The binder covered a patch of a GCN5-like N-acetyltransferase from Bacillales where helices, strands and loops meet. Nonpolar and aromatic side chains cluster on this surface, with charged and polar ones around them.

Target sequence: MIIREATRHDSERIIAVMANAEASNFMLFGPGERNLAPKPFGEYIDKLYHSHHSALFIAEMDEQVVAYLIVQGNEPSRIAHRAYLVIGIHSDYRGRKIGTALFQHVENWAIVNGVHRLELTVMENNEAGVALYKKMGFDIEGTKRASLYVDGQYINEYYMSKLLIGKGTTL

Starting design, an 82-residue minibinder: MSIESMLDRIEEILEEEGYSEEEIKELRDVFLVAYFALEFSGNVDSANARHLIRIIELLEDGGDDAELIAALLEKMKENSEQ

This is the structural model for those sequences.
């Protein structure tokens, strides 16, 4: 298993994993709802590659992209220490500690780049996702009530975060 | 409108408004990054998300207010540099 930062040449392979992960019905977009354009997405990936506050990481197994993790950082100084995370894992590759490896890689990157608060939201009923984030040391900070409308039902999300304060921090 | 069409139209508008090639690349890239940031987070409460949505509305209405579109892009660039 290889974990690395994406380049523009990975754009179609990442889009394929995103489509597979969205088929779980636990993502912001439902199955088949999003159709990312590869060329502009590749340009976005190149911008992230040169960023000090944002990144896109991928996991490769069997010469395939099998997971992604987007780190969306912030430029305003009051929130520059925060990043929002989006993760997707291919359905055939779940339960192989890929999520654990991606989060460990992101934590190391975050410390180096001055990111000391990692944030995400997750569907309350996504038991596997919630369990992974708790295992990685994320805490639930609140319930985002009725934040999604999925298959005729309003679904709550959890706000979750992990604090890295004091790790590599200089005052 | 597709993201490709929006980017092309923005480049045309900025050329008509007299921006340099370098400035056009910078402002286009600010739009591109904000577009995908909104696409993945869904967070419409940030100032740049509001500016982005306004630019999209103006482009879909024909893009006739080139000065306003350029000014919104400049504001987004300023916010991104803080």
């Amino acid at each position: 298993m290889i974990i690395r930062e994406a380049t523009r040449h990975d754009s179609e392979r990442i889009i394929a994993v995103m489509a597979n992960a969205e088929a779980s019905n636990f993502m912001l977009f439902g199955p088949g709802e999003r159709n990312l354009a590869p060329k502009p997405f590749g340009e976005y990936i190149d911008k992230l590659y040169h960023s000090h506050h944002s990144a896109l990481f991928i996991a490769e197994m069997d010469e395939q992209v099998v997971a992604y993790l987007i780190v969306q950082g912030n430029e305003p100084s009051r929130i520059a220490h925060r990043a929002y995370l989006v993760i997707g894992i291919h359905s055939d590759y779940r339960g192989r500690k890929i999520g654990t490896a991606l989060f460990q890689h992101v934590e190391n990157w975050a410390i180096v780049n001055g990111v000391h608060r990692l944030e995400l939201t997750v569907m309350e009923n996504n038991e596997a996702g919630v369990a992974l984030y708790k295992k990685m040391g994320f805490d639930i900070e609140g319930t985002k009530r009725a934040s999604l409308y999925v298959d005729g039902q309003y679904i709550n999300e959890y706000y979750m975060s992990k604090l890295l304060i004091g790790k590599g921090t200089t005052l | 409108m597709s993201i490709e069409s929006m980017l092309d139209r923005i480049e045309e508008i900025l050329e008509e408004e007299g921006y340099s090639e370098e400035e056009i690349k910078e402002l286009r890239d600010v739009f591109l990054v904000a577009y995908f940031a909104l696409e993945f987070s869904g967070n419409v409460d940030s100032a740049n998300a509001r500016h982005l949505i306004r630019i999209i509305e103006l482009l879909e209405d024909g893009g006739d207010d080139a000065e306003l579109i350029a000014a919104l892009l400049e504001k987004m660039k300023e916010n991104s540099e803080q």

The binder's second helix made most of the contacts. Its R28 and D29 formed salt bridges with target E43 and K47, its F36 and F40 lay against target F41 and Y44, and its S41 reached target Y84. All structures and outcomes here were computed, and experiments might show something different.

In the first trial, introducing E4N+S80F+E81Q lowered predicted affinity. In the binder's first helix, N4 still rested on target P40. In the fourth, F80 pressed on target E75, which serine had only grazed, while Q81 lost the backbone hydrogen bond to that residue. An aromatic ring is a poor partner for a carboxylate, but the loss could not be assigned to one mutation.

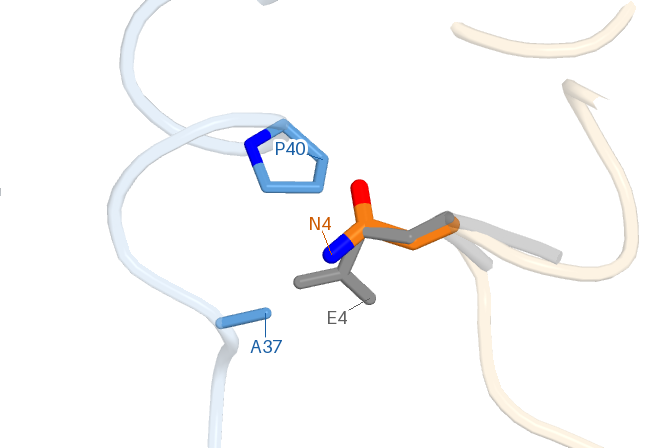
E4N is shown with target A37 and P40, with the old side chain gray, the new one orange and target residues blue. Dashes in these pictures mark polar contacts in a single prediction; the description keeps to bonds found in a majority of the models.

If Y19V were made, the second trial predicted, binding would be about the same. Neither tyrosine nor valine at this binder loop position kept a contact with the target.

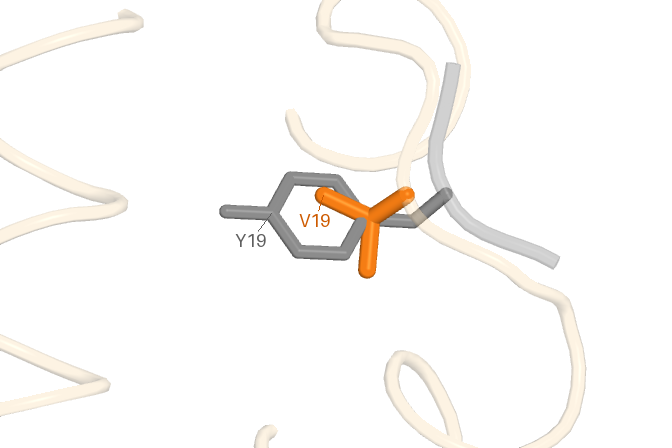
Y19V is shown, with no target residue near enough to draw.

The third trial set R28N+D29E+V33R against the running best, still the starting design, and the variant was predicted to bind far more weakly. These second-helix positions had supplied the salt bridges to target E43 and K47, along with packing against K47. The variant could not be placed reliably on the target. Removing the positive partner of target E43 and putting arginine beside target K47 plausibly spoiled the charge match.

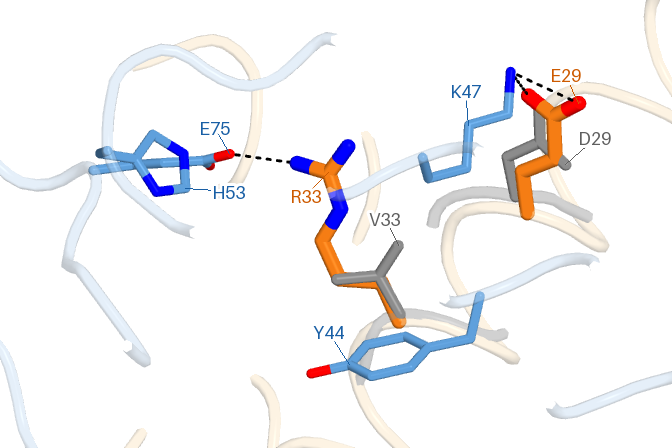
V33R and D29E are shown with target Y44, K47, H53 and E75.

When E81D was put into the binder, predicted affinity held. The shorter aspartate gave up the backbone hydrogen bond to target E75, suggesting that this fourth-helix contact was worth little.

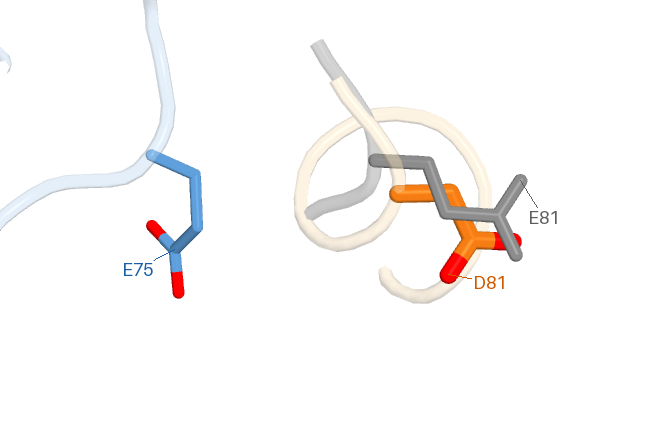
E81D is shown with target E75.

Predicted affinity for L32Y+V33W+F40Q went down sharply. Binder L32 had lain against target P40 and E43, and binder V33 against target K47. Binder F40 had occupied a largely hydrophobic hollow lined by target M18, F41, Y44 and I70. No dependable bound arrangement emerged, so crowding by the larger rings and the cost of burying a polar amide both remained possible causes.

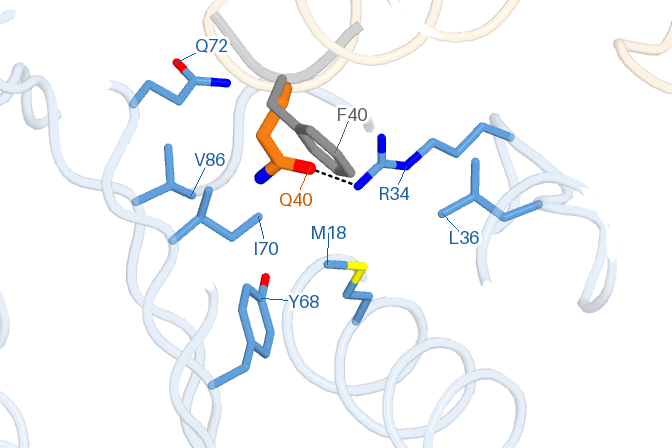
F40Q is shown with target residues including M18, R34, L36 and I70.

Introducing N79D left modelled affinity essentially unchanged. This fourth-helix asparagine had only brushed target P76, and aspartate made no lasting contact. The bond from binder E81 to target E75 disappeared again without evident cost.

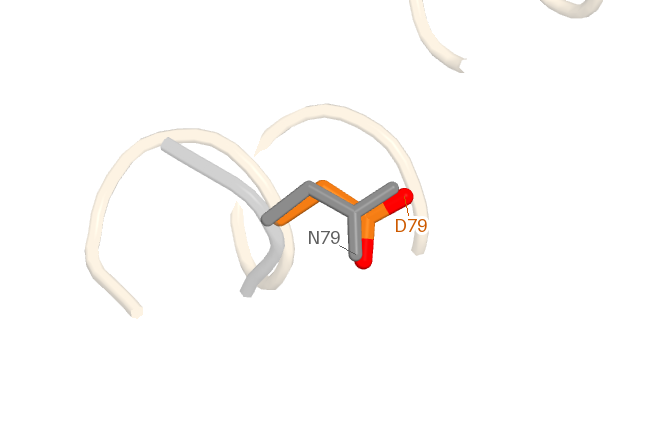
N79D is shown, with no target residue within drawing range.

If E4Y+R28H+N79L were made, binding would be expected to suffer badly. Binder Y4 kept the contact with target P40 and added packing on target K39 and a hydrogen bond to target E43. Binder H28 offered that glutamate a hydrogen bond in place of arginine's salt bridge, while binder L79 made no lasting contact. Histidine is mostly neutral, so the lost charge pairing may have outweighed the added contacts, although R28H was never tested alone.

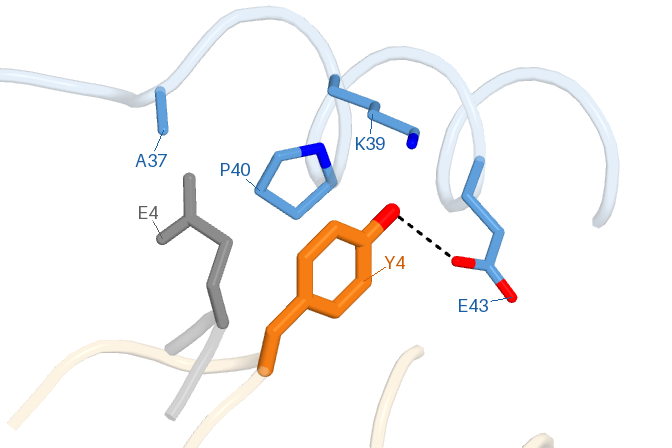
E4Y is shown with target A37, K39, P40 and E43.

Compared with the running best, the I3V variant was predicted to bind about equally. Valine, a carbon smaller, still reached target P40 from the first helix. Binder L32 gained contact with target Y44 and binder E81 lost its hydrogen bond, with no clear net effect.

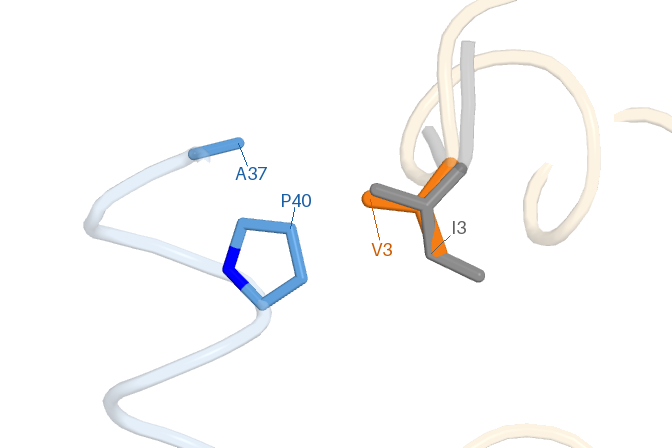
I3V is shown with target A37 and P40.

When Y19V+F40L+S41T was put into the binder, predicted affinity rose, and this variant became the running best. Binder L40 kept phenylalanine's contacts with target M18, F41, Y44 and I70 but released target R34 and L36. Where serine had touched only target Y84, binder T41 also packed against target Q72 and V86 and hydrogen-bonded to that glutamine. The backbone hydrogen bonds involving binder A37 and E81 were lost.

Y19V again made no contact and had been neutral alone, so the gain probably came from the second helix. Leucine may have fitted the hollow more comfortably, or threonine's extra methyl group may have improved packing on the target's strands. The trial did not separate these explanations.

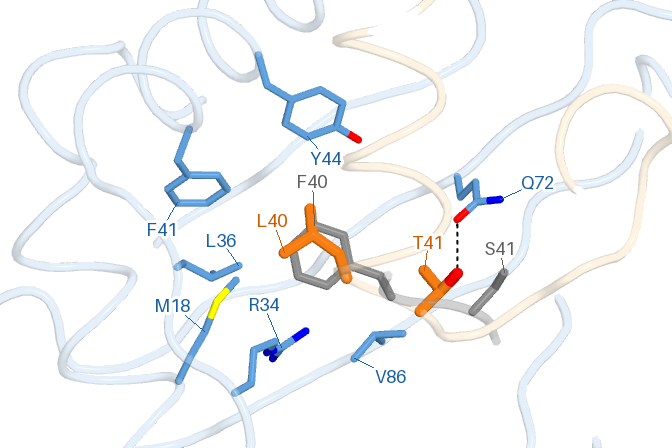
F40L and S41T are shown with target residues including M18, F41, Y44, Q72 and V86.

Predicted affinity for A37T, made on this new running best, went down. Both alanine and threonine lay against target Q72, so the contacts did not explain the drop. Threonine's branched side chain may have suited this spot in the second helix less well.

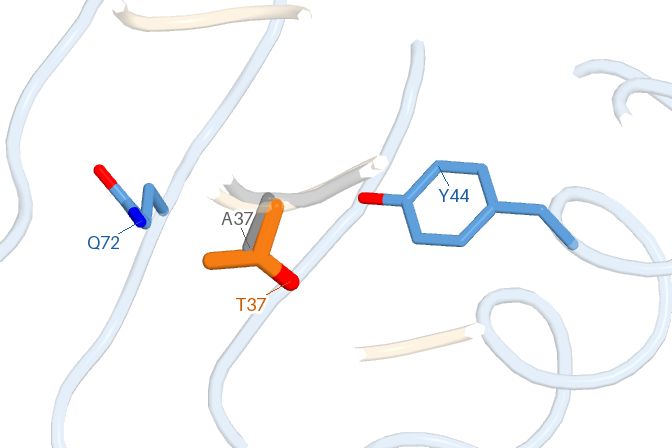
A37T is shown with target Y44 and Q72.

Introducing N79T kept computed affinity about level. Asparagine had skimmed target E75, and threonine skimmed target P76 as well. Hydrogen bonds from binder A37 and N43 to target Q72 appeared elsewhere, but brought no clear benefit, and the mutation was not kept.

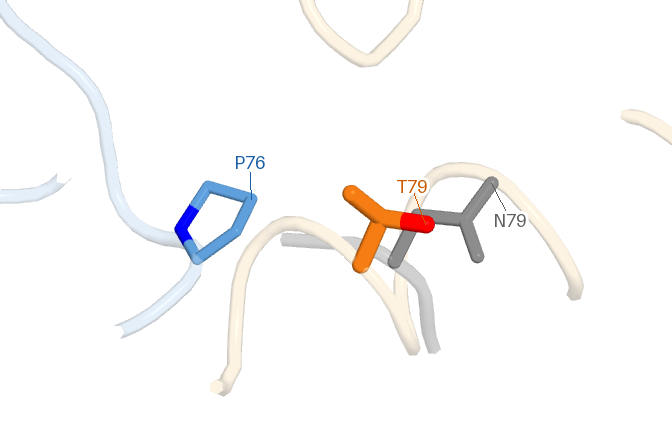
N79T is shown with target P76.

If L32N+L40K+T41S were made, predicted binding would be severely compromised. The binder shifted, and its K40 left the hydrophobic hollow to form a salt bridge with target E157, touch target L28 and hydrogen-bond to the backbone of target F26. Binder N32 gained a hydrogen bond to the backbone of target P40 but lost its packing on target E43, and binder S41 retained only target Y84. The new polar contacts apparently could not repay the lost nonpolar packing.

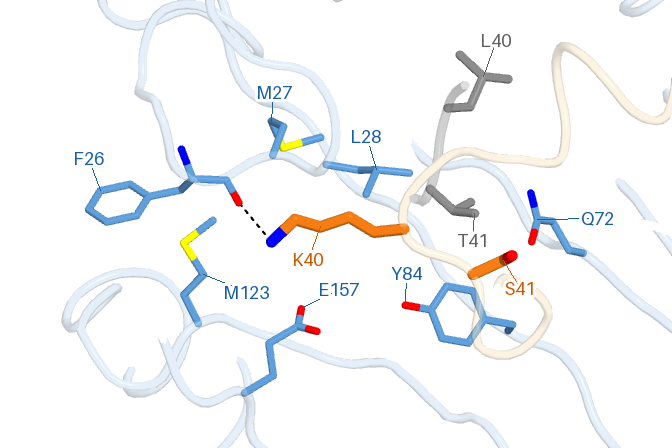
L40K and T41S are shown with target residues including F26, L28, Y84 and E157, with the old binder laid onto the new pose.

Set against the running best, the N43L variant was predicted to bind more tightly, and it was carried forward. In the binder loop after the second helix, asparagine had hardly reached target Q72 and Y84, whereas leucine settled against Y84. A nonpolar side chain covering that aromatic ring was the likely source of the gain, which came even though binder T41 lost contact with target V86.

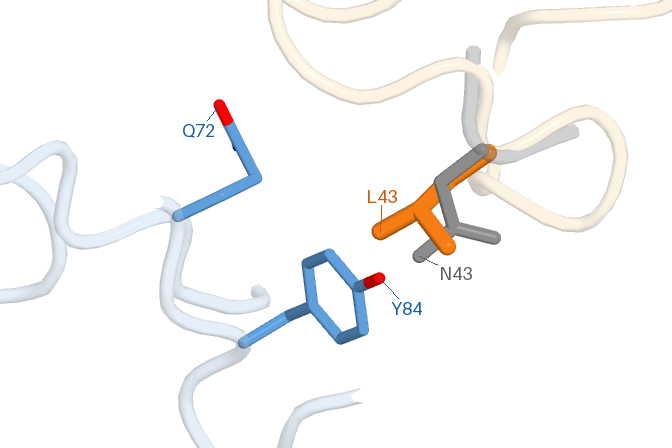
N43L is shown with target Q72 and Y84.

When V33F+E39D+H51I was added, modelled affinity fell. Binder F33 kept valine's contacts with target Y44 and K47 and also reached target L48. Binder D39 kept the backbone hydrogen bond to target R34 and gained a salt bridge with it, but lost glutamate's packing on target R34 and L36. Binder position 51, in the third helix, stayed out of contact. The bulkier ring, the shorter acid or a change within the binder could each have been responsible.

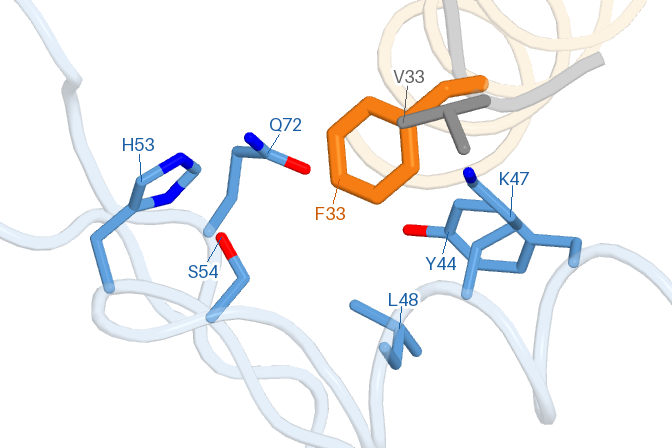
V33F is shown with target residues including Y44, K47 and L48.

Predicted affinity for F36V+L40M+Q82H dropped steeply. Binder V36 still touched target F41 and Y44 but no longer reached target L36 and P40. Binder M40 lost target Y44, and the binder's terminal residue only grazed target E75 in either form. Binder D29 also came close to the like-charged target E43. Shrinking the phenylalanine probably left the central interface underpacked, though methionine may have contributed.

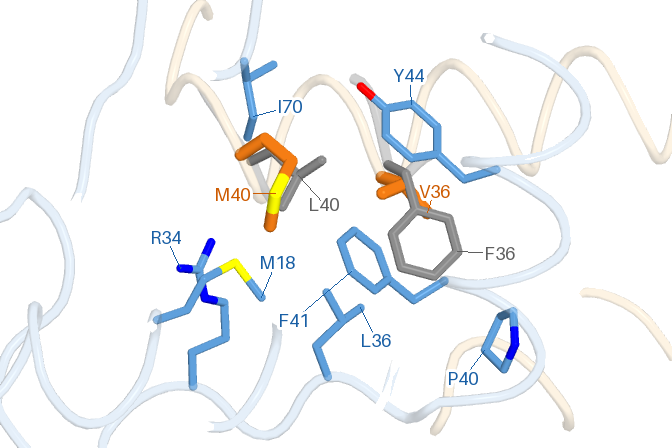
L40M and F36V are shown with target residues including M18, L36, P40, F41 and Y44.

Introducing D29Y+A37L+L40W greatly lowered predicted affinity, and no trustworthy placement of the binder was found. Tyrosine removed the charge that had paired with target K47. Leucine added bulk where alanine had lightly touched target Y44 and Q72, and tryptophan may have been too large for a hollow that had accepted leucine and phenylalanine.

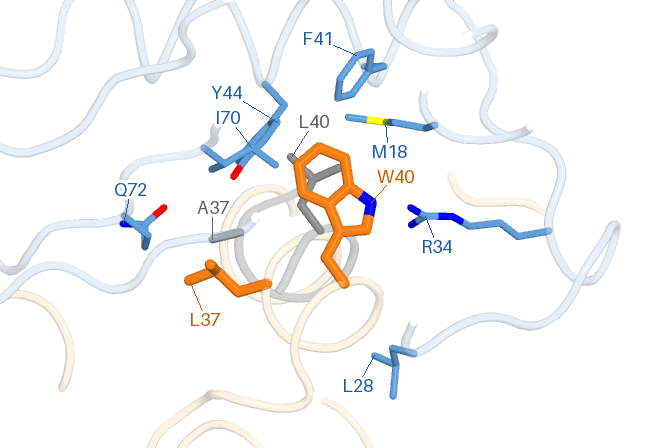
L40W and A37L are shown with target residues including M18, F41, Y44, I70 and Q72.

The best design overall carried Y19V+F40L+S41T+N43L. It was predicted to bind more tightly than the starting design, with a confidently modelled interface.

Final sequence: MSIESMLDRIEEILEEEGVSEEEIKELRDVFLVAYFALELTGLVDSANARHLIRIIELLEDGGDDAELIAALLEKMKENSEQ

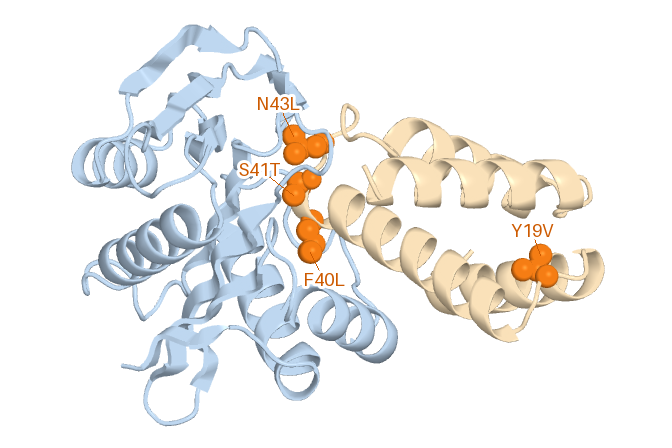
The final complex is shown with the target pale blue, the binder pale orange and the side chains changed by Y19V+F40L+S41T+N43L as orange spheres.

The predictions favored a binder helix with a closely fitted nonpolar face: F36 spanning target L36, P40, F41 and Y44, medium-sized L32 and V33 beside it, and leucine at binder position 40 among target M18, F41, Y44 and I70. They favored threonine at binder position 41 against target Q72 and Y84, and leucine at 43 against Y84. At the edges, the best design kept binder R28 and D29 paired with target E43 and K47, and binder E39 alongside target R34.

The clearest evidence, from single mutations, supported leucine at binder position 43 and alanine over threonine at 37. Combined mutations argued less directly against polar or oversized residues at binder position 40, a small one at 36, bulky ones at 33 and 37, and loss of the salt bridges. Single changes at binder positions 3, 19, 79 and 81 made little predicted difference, and extra hydrogen bonds were no reliable sign of a better design.